The target is a polymerase beta nucleotidyltransferase domain-containing protein from Brachyspira, possibly just one domain of it: MLDEKIKEGIKNICSSYENIEHVILFGSRAMDREKYNSDIDLAVIGKFDLLFCERLKEELSELPTLLKFDVISYNDIENQELINDIKNHGKIIYKK

The starting binder is a 120-residue nanobody: QLQLQESGPGLVKPSETLSLTCTVSGGSISNSEYFWSWIRQPPGKGLEWIGHILSSGVTNYNPSLKNRVTISVDTSKNQFSLKLSSVTAADTAVYYCARSLILGTEYDSRGQGTLVTVSS

The predicted pose of the binder on its target:
Amino acid sequence: MLDEKIKEGIKNICSSYENIEHVILFGSRAMDREKYNSDIDLAVIGKFDLLFCERLKEELSELPTLLKFDVISYNDIENQELINDIKNHGKIIYKK
Amino acid sequence: QLQLQESGPGLVKPSETLSLTCTVSGGSISNSEYFWSWIRQPPGKGLEWIGHILSSGVTNYNPSLKNRVTISVDTSKNQFSLKLSSVTAADTAVYYCARSLILGTEYDSRGQGTLVTVSS
């Protein structure tokens, strides 16, 4: 799972964007199977331009952590297996 | 108790637009925890996801239908709707509206379904 300080940092950054509806943690951290250095995998729901997820990832990288963020747009996921994984194991960590 | 009810014409001519409305009762469509979805079942075939909408208006569509589908929501009427343009006989199906949690793997409510036939 996530450290509460990092979780709060994610929420604070995302709350500055009117176009973010939800943020879903997925991957090993959502399943409590992470190693100490596992990436933070986030799927975002909302209406986004092409570069939004890259910009959000860069902003999140300024949080006080050595962990890397991966950010994807939920609506842009084409891989059904990934969608199913997010639905089965994801955790909503931010809601507008 | 939440209920969903599909309404709209049961017969649509080829090349025209299929238009359906789902009326939600016993609960609020404004609840942002849910996807509000359209699905269909062609005769003798399995269920096909058409798309969904959040109460905010954010949509996602089946890529195979994307350029012909519009889903919209009217929270003041507690309704959401489907428009599918340029229909052919392949679009003949029972159409259902349904609700699921954003992280849900199953629909927790579904309408009775309405048959729409595309025919001259």
């Amino acid at each position: 799972m996530l450290d509460e300080k990092i979780k709060e940092g994610i929420k604070n950054i995302c709350s500055s964007y009117e176009n973010i509806e939800h943020v879903i943690l997925f991957g090993s951290r959502a399943m409590d199977r992470e190693k100490y250095n596992s990436d933070i995998d986030l799927a975002v729901i909302g209406k986004f331009d092409l570069l939004f997820c890259e910009r959000l990832k860069e902003e999140l990288s300024e949080l006080p952590t050595l962990l890397k963020f991966d950010v994807i747009s939920y609506n842009d996921i084409e891989n059904q297996e990934l969608i199913n994984d997010i639905k089965n194991h994801g955790k909503i960590i931010y809601k507008k | 108790q939440l209920q969903l009810q599909e309404s709209g014409p049961g017969l649509v001519k080829p090349s025209e637009t299929l238009s359906l409305t789902c009326t939600v009762s016993g609960g609020s469509i404004s609840n942002s925890e849910y996807f509000w979805s359209w699905i269909r079942q062609p005769p003798g075939k399995g269920l096909e996801w058409i798309g969904h909408i959040l109460s905010s208006g954010v949509t996602n569509y089946n890529p195979s239908l994307k350029n012909r589908v519009t889903i919209s929501v009217d929270t003041s009427k507690n309704q959401f709707s489907l428009k599918l343009s340029s229909v052919t006989a392949a679009d003949t199906a029972v159409y259902y509206c349904a609700r699921s949690l954003i992280l849900g793997t199953e629909y927790d409510s579904r309408g009775q379904g309405t048959l729409v036939t595309v025919s001259s």

The site spans target strands carrying Glu21, His22, Ile24, Ile92 and Lys95, helices carrying Tyr74, Asn75 and Lys87, and nearby loops. Numbering runs sequentially along each chain, with no antibody scheme. All structures and binding outcomes here are computed, and none has been measured. Each mutant is built on and compared with the working design, the best nanobody so far.

In the binder's CDR1 loop, Ser32 makes a backbone hydrogen bond to target His22, and Glu33 forms a salt bridge with target Lys95. Does S32R with E33K give the target a stronger partner?

Result: No, a weaker one is predicted. Arg32 keeps the backbone bond but sits near the like charge of target Lys96, while Lys33 loses the salt bridge. Positive charge probably suits this lysine-bearing patch poorly.

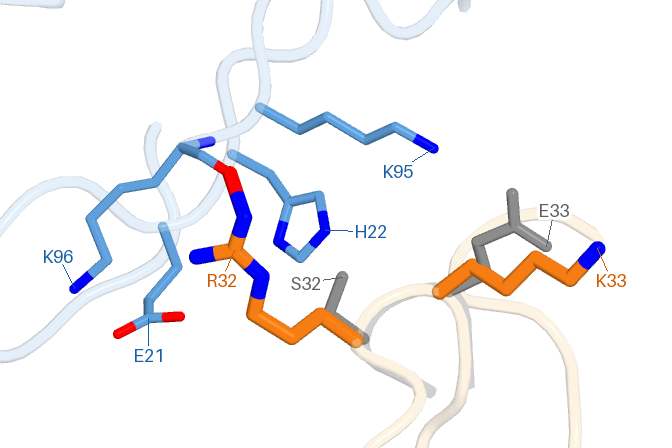
S32R and E33K beside target His22, Lys95 and Lys96, with old side chains gray, new ones orange and target residues blue. In every panel, a dashed line is a polar contact in that particular model; the text follows the consensus of the predictions, so the two can differ.

Binder Asn60, in CDR2, rests against target Asn75, while Leu103, in CDR3, nestles among target Ile24, Ile86, Lys87, Gly90, Lys91 and Ile92. Would a mutant with N60D and L103P outcompete the working design?

Result: No, it is expected to lose badly. No reliable binding arrangement emerges. Proline may fill the leucine's pocket poorly, though either mutation could be responsible.

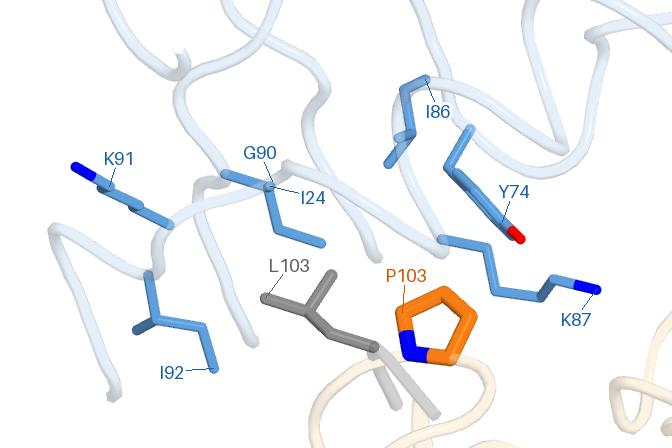
L103P among target Ile24, Ile86, Lys87 and Ile92.

Back in CDR1, S32G changes the serine whose backbone bonds to target His22, and F35Y adds a hydroxyl to the ring touching target Tyr74. Is this mutant better, worse or tied?

Result: Far worse, by prediction. The binder cannot be placed with confidence, so contacts offer no explanation.

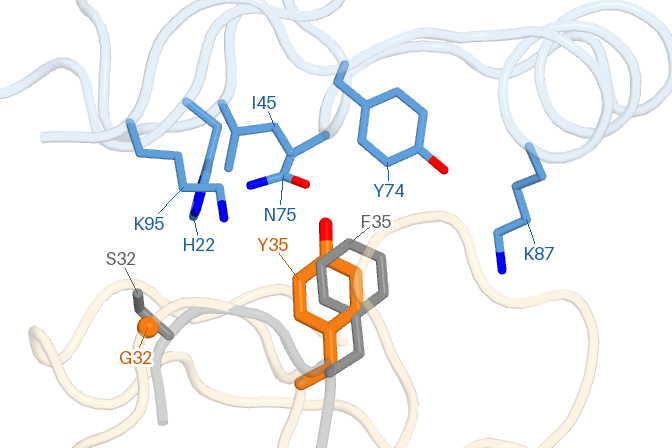
F35Y and S32G with target His22, Tyr74 and Asn75.

Binder Asn60 touches target Asn75, and Thr105, in CDR3, leans on target Lys87. Do N60S and T105W together strengthen or weaken the complex?

Result: They weaken the modelled complex. Trp105 reaches target Asn84 and Asn88, and Ser60 touches target Tyr74 and Asn75, but binder Ser32 and Thr59 lose their backbone hydrogen bonds. The new contacts may come at the cost of shifting the binder.

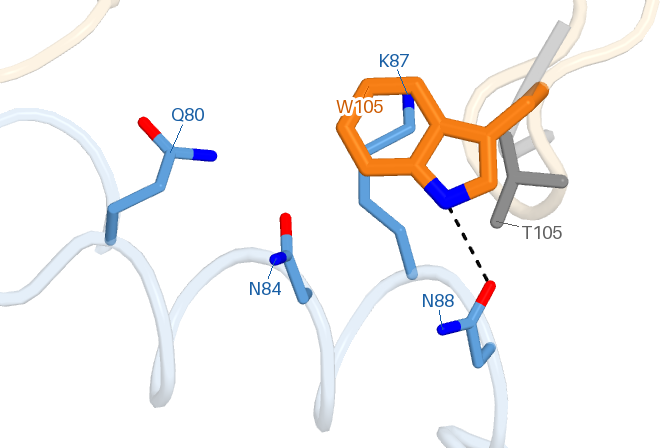
T105W near target Asn84, Lys87 and Asn88.

Binder Gly57, in CDR2, has no steady partner, whereas Leu103 occupies the target's isoleucine-lined pocket. Would G57P with L103D tighten or loosen the grip?

Result: Loosen it greatly, the prediction says, with no dependable pose. Burying aspartate among hydrophobic side chains is probably costly, and proline may also strain CDR2.

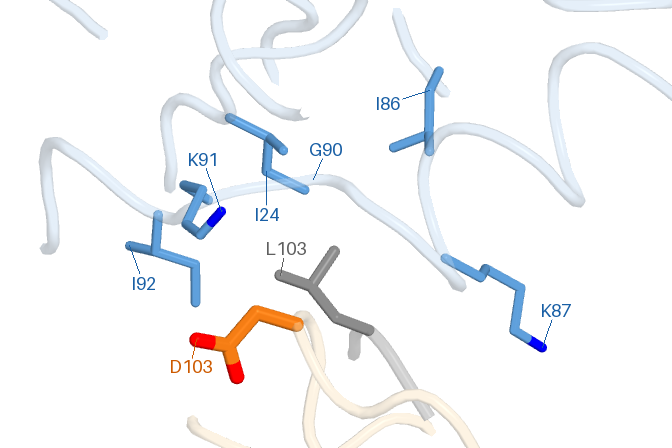
L103D among target Ile24, Ile86 and Ile92.

Within CDR3, L101Y replaces a leucine that only grazes target Lys87, and L103E replaces the pocket leucine. Does the target gain a stronger partner?

Result: No, a much weaker one is predicted, again without a trustworthy pose. Glutamate is longer than aspartate but brings the same charge to a greasy pocket, a plausible cause that cannot be separated from L101Y.

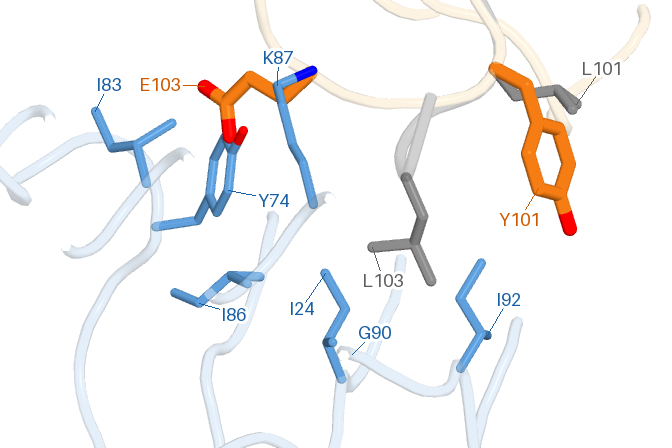
L103E and L101Y laid onto the earlier design's pose, near target Ile24, Ile86, Lys87 and Ile92.

Binder Ser56, in CDR2, hydrogen-bonds to target Glu21. Would the S56N mutant outcompete the working design?

Result: No, it is expected to lose. Asn56 keeps that bond and adds a backbone bond to target Lys47, while binder Leu103 loses touch with target Gly90. These contacts do not clearly explain the decline.

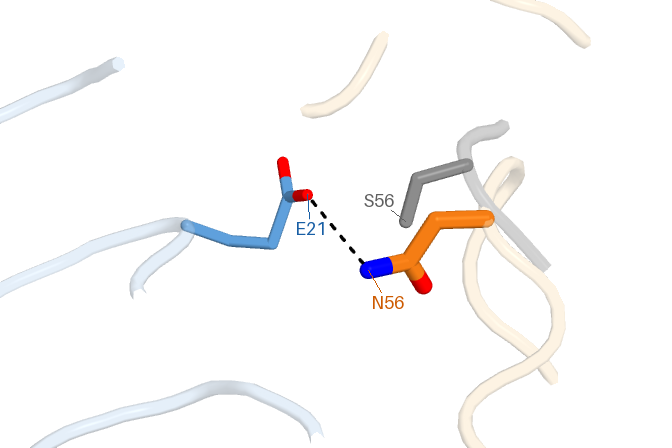
S56N beside target Glu21.

Binder Ile102, in CDR3, lies against target His22 and bonds through its backbone to target Lys87. Does I102L rate as better, worse or a tie?

Result: Worse, as computed. Leu102 touches target His22 and Ile92 but loses the backbone bond, and binder Leu103 parts from target Ile86. Moving the side chain's branch point may change how the loop sits.

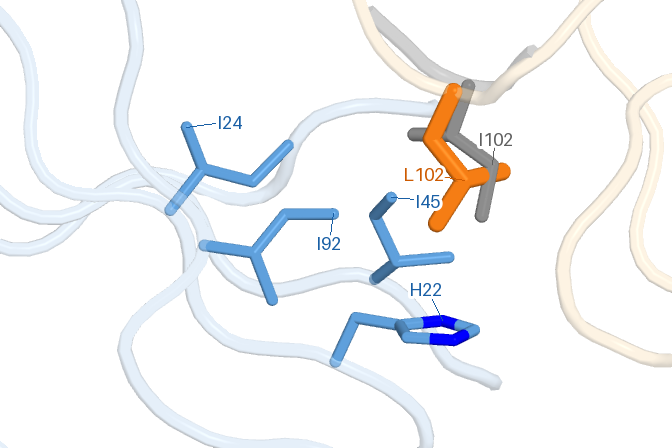
I102L with target His22, Ile24 and Ile92.

Binder Val58, in CDR2, fits against target Glu21, Gly46 and Lys47. Does V58A strengthen or weaken the complex?

Result: It sharply weakens predicted binding. Of those partners, Ala58 keeps only Gly46, suggesting that valine's branched side chain fills space that matters.

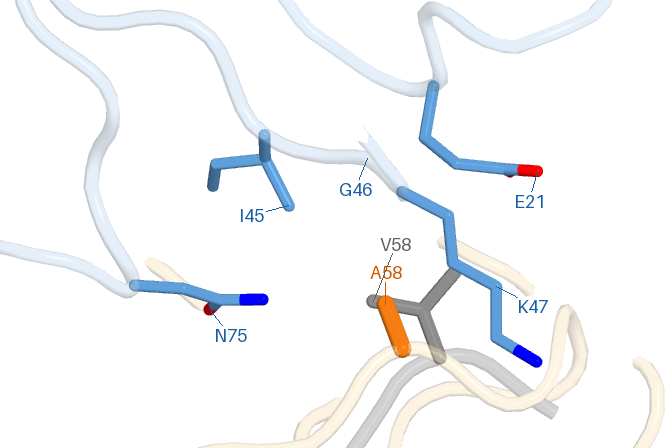
V58A beside target Glu21, Gly46 and Lys47.

V58S puts a small polar residue in place of that same valine. Would it tighten or loosen the grip?

Result: Loosen it, in the model. Ser58 likewise touches only target Gly46, again pointing to lost packing. The contacts do not explain why serine costs less than alanine.

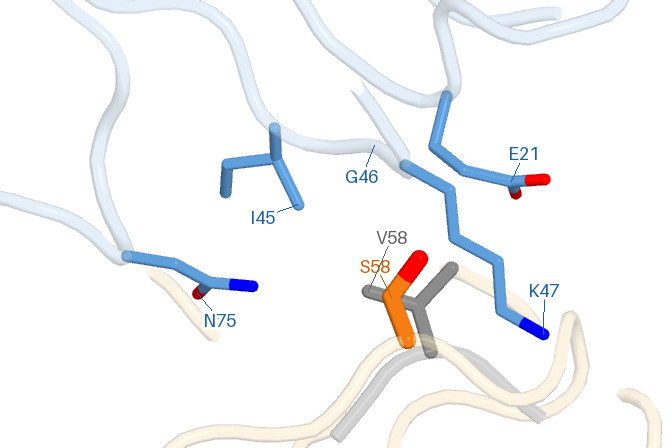
V58S beside target Glu21, Gly46 and Lys47.

E33D shortens the binder acid paired with target Lys95, and S56R replaces the serine bonded to target Glu21. Does this pair make a stronger partner?

Result: Yes, a stronger one is predicted, and it becomes the working design. Asp33 keeps its salt bridge, while Arg56 forms new ones with target Glu18 and Glu21. Binder Leu54 also settles against target Glu21 and His22. Matching the acidic patch plausibly helps, though neither mutation is tested alone.

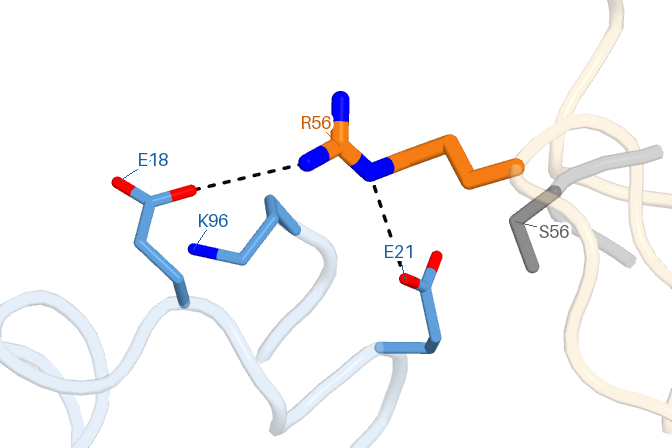
S56R with target Glu18, Glu21 and Lys96.

Binder Val58 now contacts target Glu21 and Gly46, and Asn60 still meets target Asn75. Would a mutant with V58G and N60S outcompete the new working design?

Result: No, it is predicted to lose by a wide margin. Ser60 bonds to the backbone of target Asn75, but Gly58 hardly reaches the surface, and binder Arg56 loses its bridge to target Glu21. This fits the earlier cost of shrinking Val58, although N60S may contribute.

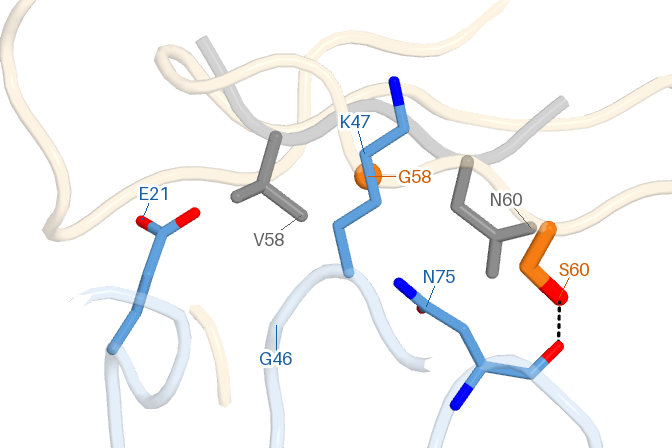
V58G and N60S near target Glu21, Gly46, Lys47 and Asn75.

R56S removes the arginine bridging target Glu18 and Glu21, while I102L alters the residue touching target His22, Lys87 and Ile92. Better, worse or tied?

Result: Worse, by prediction. Ser56 offers a hydrogen bond to target Glu21 in place of the salt bridges, and Leu102 again loses the backbone bond to target Lys87. Both losses may matter.

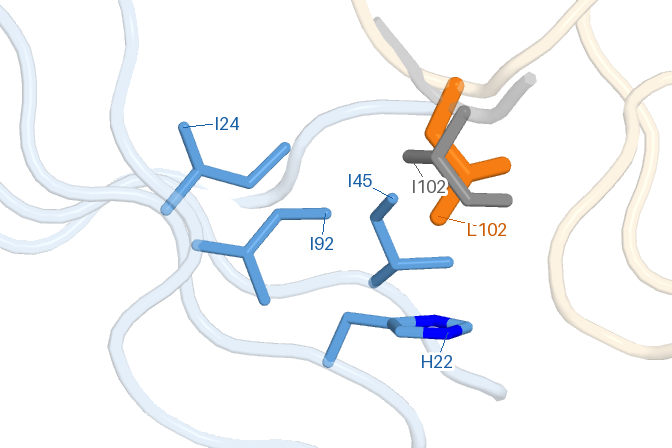
I102L near target His22, Ile45 and Ile92.

Binder Asp33 pairs with target Lys95, and Arg56 with target Glu18 and Glu21. Do D33Y and R56S strengthen or weaken the complex?

Result: They weaken the computed complex. Tyr33 lies against target Ile92 and Lys95, and Ser56 hydrogen-bonds to target Glu21. These contacts apparently cannot make up for the charge pairing lost at both positions.

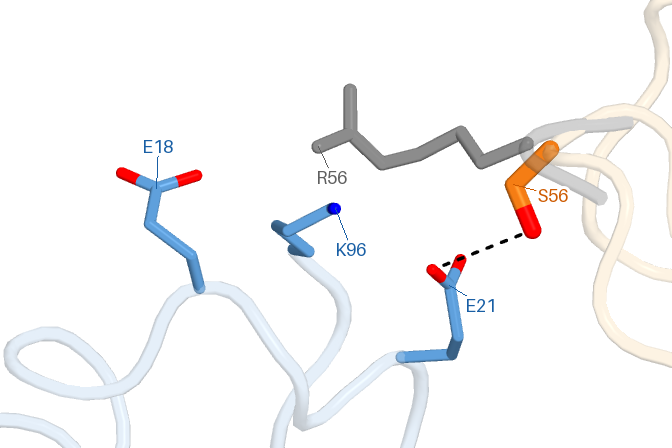
R56S with target Glu18, Glu21 and Lys96.

N60K puts a longer, positive side chain where binder Asn60 rests on target Asn75. Would it tighten or loosen the grip?

Result: Tighten it, the prediction says, so N60K joins E33D and S56R in the working design. Lys60 hydrogen-bonds to the backbone of target Tyr74, Asn75 and Ile77, probably because its amine suits the carbonyl oxygens exposed at a helix end. Binder framework residue Lys66 gains a salt bridge with target Glu78, although Arg56 loses its bridge to target Glu18.

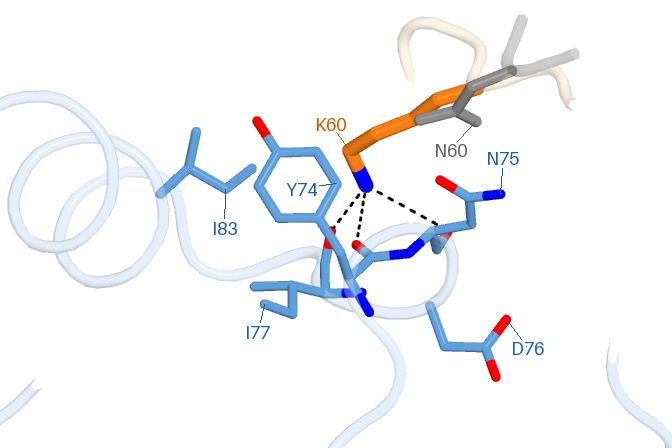
N60K with target Tyr74, Asn75 and Ile77.

Binder Gly57 just brushes target Lys47, and Leu103 remains among target Ile24, Ile86 and Ile92. Does G57L with L103P give the target a stronger partner?

Result: No, a far weaker one is predicted, with no convincing placement. Every mutant lacking Leu103 has fared this way, which implicates the pocket, though each carries a second mutation.

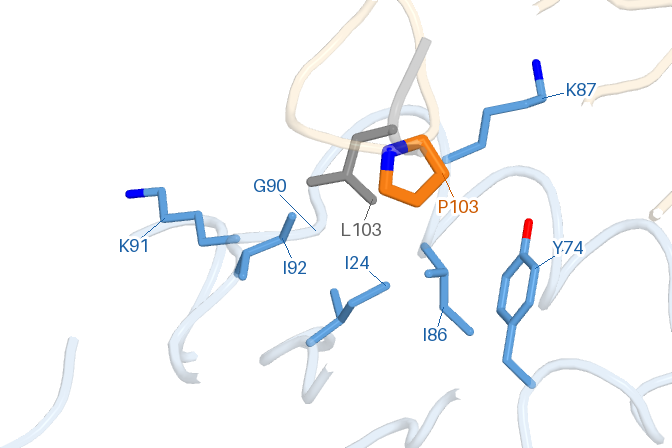
L103P near target Ile24, Ile86, Gly90 and Ile92.

Binder Lys60 bonds to the target backbone at Tyr74, Asn75 and Ile77. Would the K60W mutant outcompete the working design?

Result: No, it is expected to lose. Trp60 lies against target Ile45, Gly46 and Lys47 and hydrogen-bonds to target Asn75, but lysine's bonds to the backbone vanish, and binder Phe35 leaves target Tyr74. Bulk seems a poor substitute for a well-placed amine.

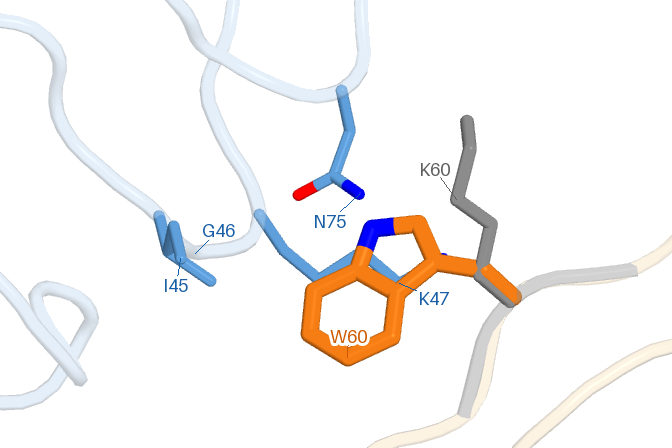
K60W with the old binder laid onto the new pose, near target Ile45, Gly46, Lys47 and Asn75.

In the working design, Arg56 now simply rests against target Glu21, and Gly57 skims target Lys47. Is R56S with G57Y better, worse or a tie?

Result: Better, as computed, and both mutations are kept. Ser56 has no steady contact, but Tyr57 lies against target Glu21 and Lys47, and both it and binder Ser55 hydrogen-bond to that glutamate. Tyrosine may take over from arginine at this patch, though the mutations are only tested together here.

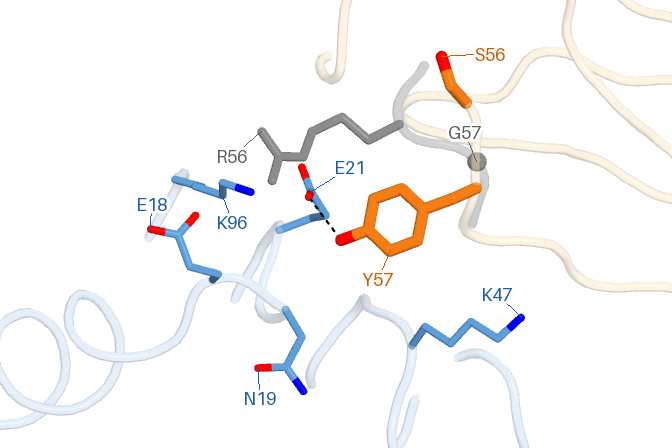
G57Y and R56S near target Glu18, Glu21 and Lys47.

The best design overall carries E33D, G57Y and N60K, with position 56 back to serine, and is predicted to bind far better than the start through a confidently modelled interface: QLQLQESGPGLVKPSETLSLTCTVSGGSISNSDYFWSWIRQPPGKGLEWIGHILSSYVTKYNPSLKNRVTISVDTSKNQFSLKLSSVTAADTAVYYCARSLILGTEYDSRGQGTLVTVSS

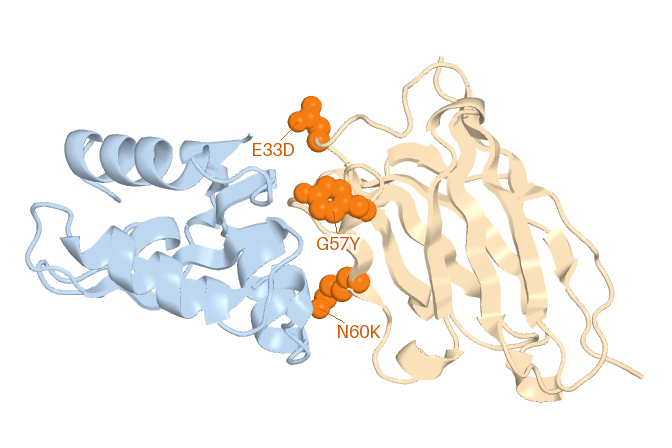
The whole final complex, with the target pale blue, the binder pale orange and side chains that differ from the start as orange spheres.

So what does this target want from a binder? In CDR3, the predictions favor hydrophobic Leu103 in the pocket lined by target Ile24, Ile86 and Ile92, flanked by Ile102 and Gly104, whose backbones hold target Lys87. In CDR1, they favor an acid at position 33 facing target Lys95, with Phe35 retained against target Tyr74.

In CDR2, they favor valine's bulk at position 58 over target Gly46, and lysine at 60 reaching the target backbone around Tyr74, Asn75 and Ile77. Target Glu21 is best served by hydrogen bonds from binder Tyr57 and Ser55, with serine at 56.

The predictions argue against shrinking binder Val58, and against asparagine at 56, leucine at 102 or tryptophan in place of Lys60. On the evidence of paired mutations, they also discourage positive charges at binder positions 32 and 33 and, most strongly, proline or an acid at 103.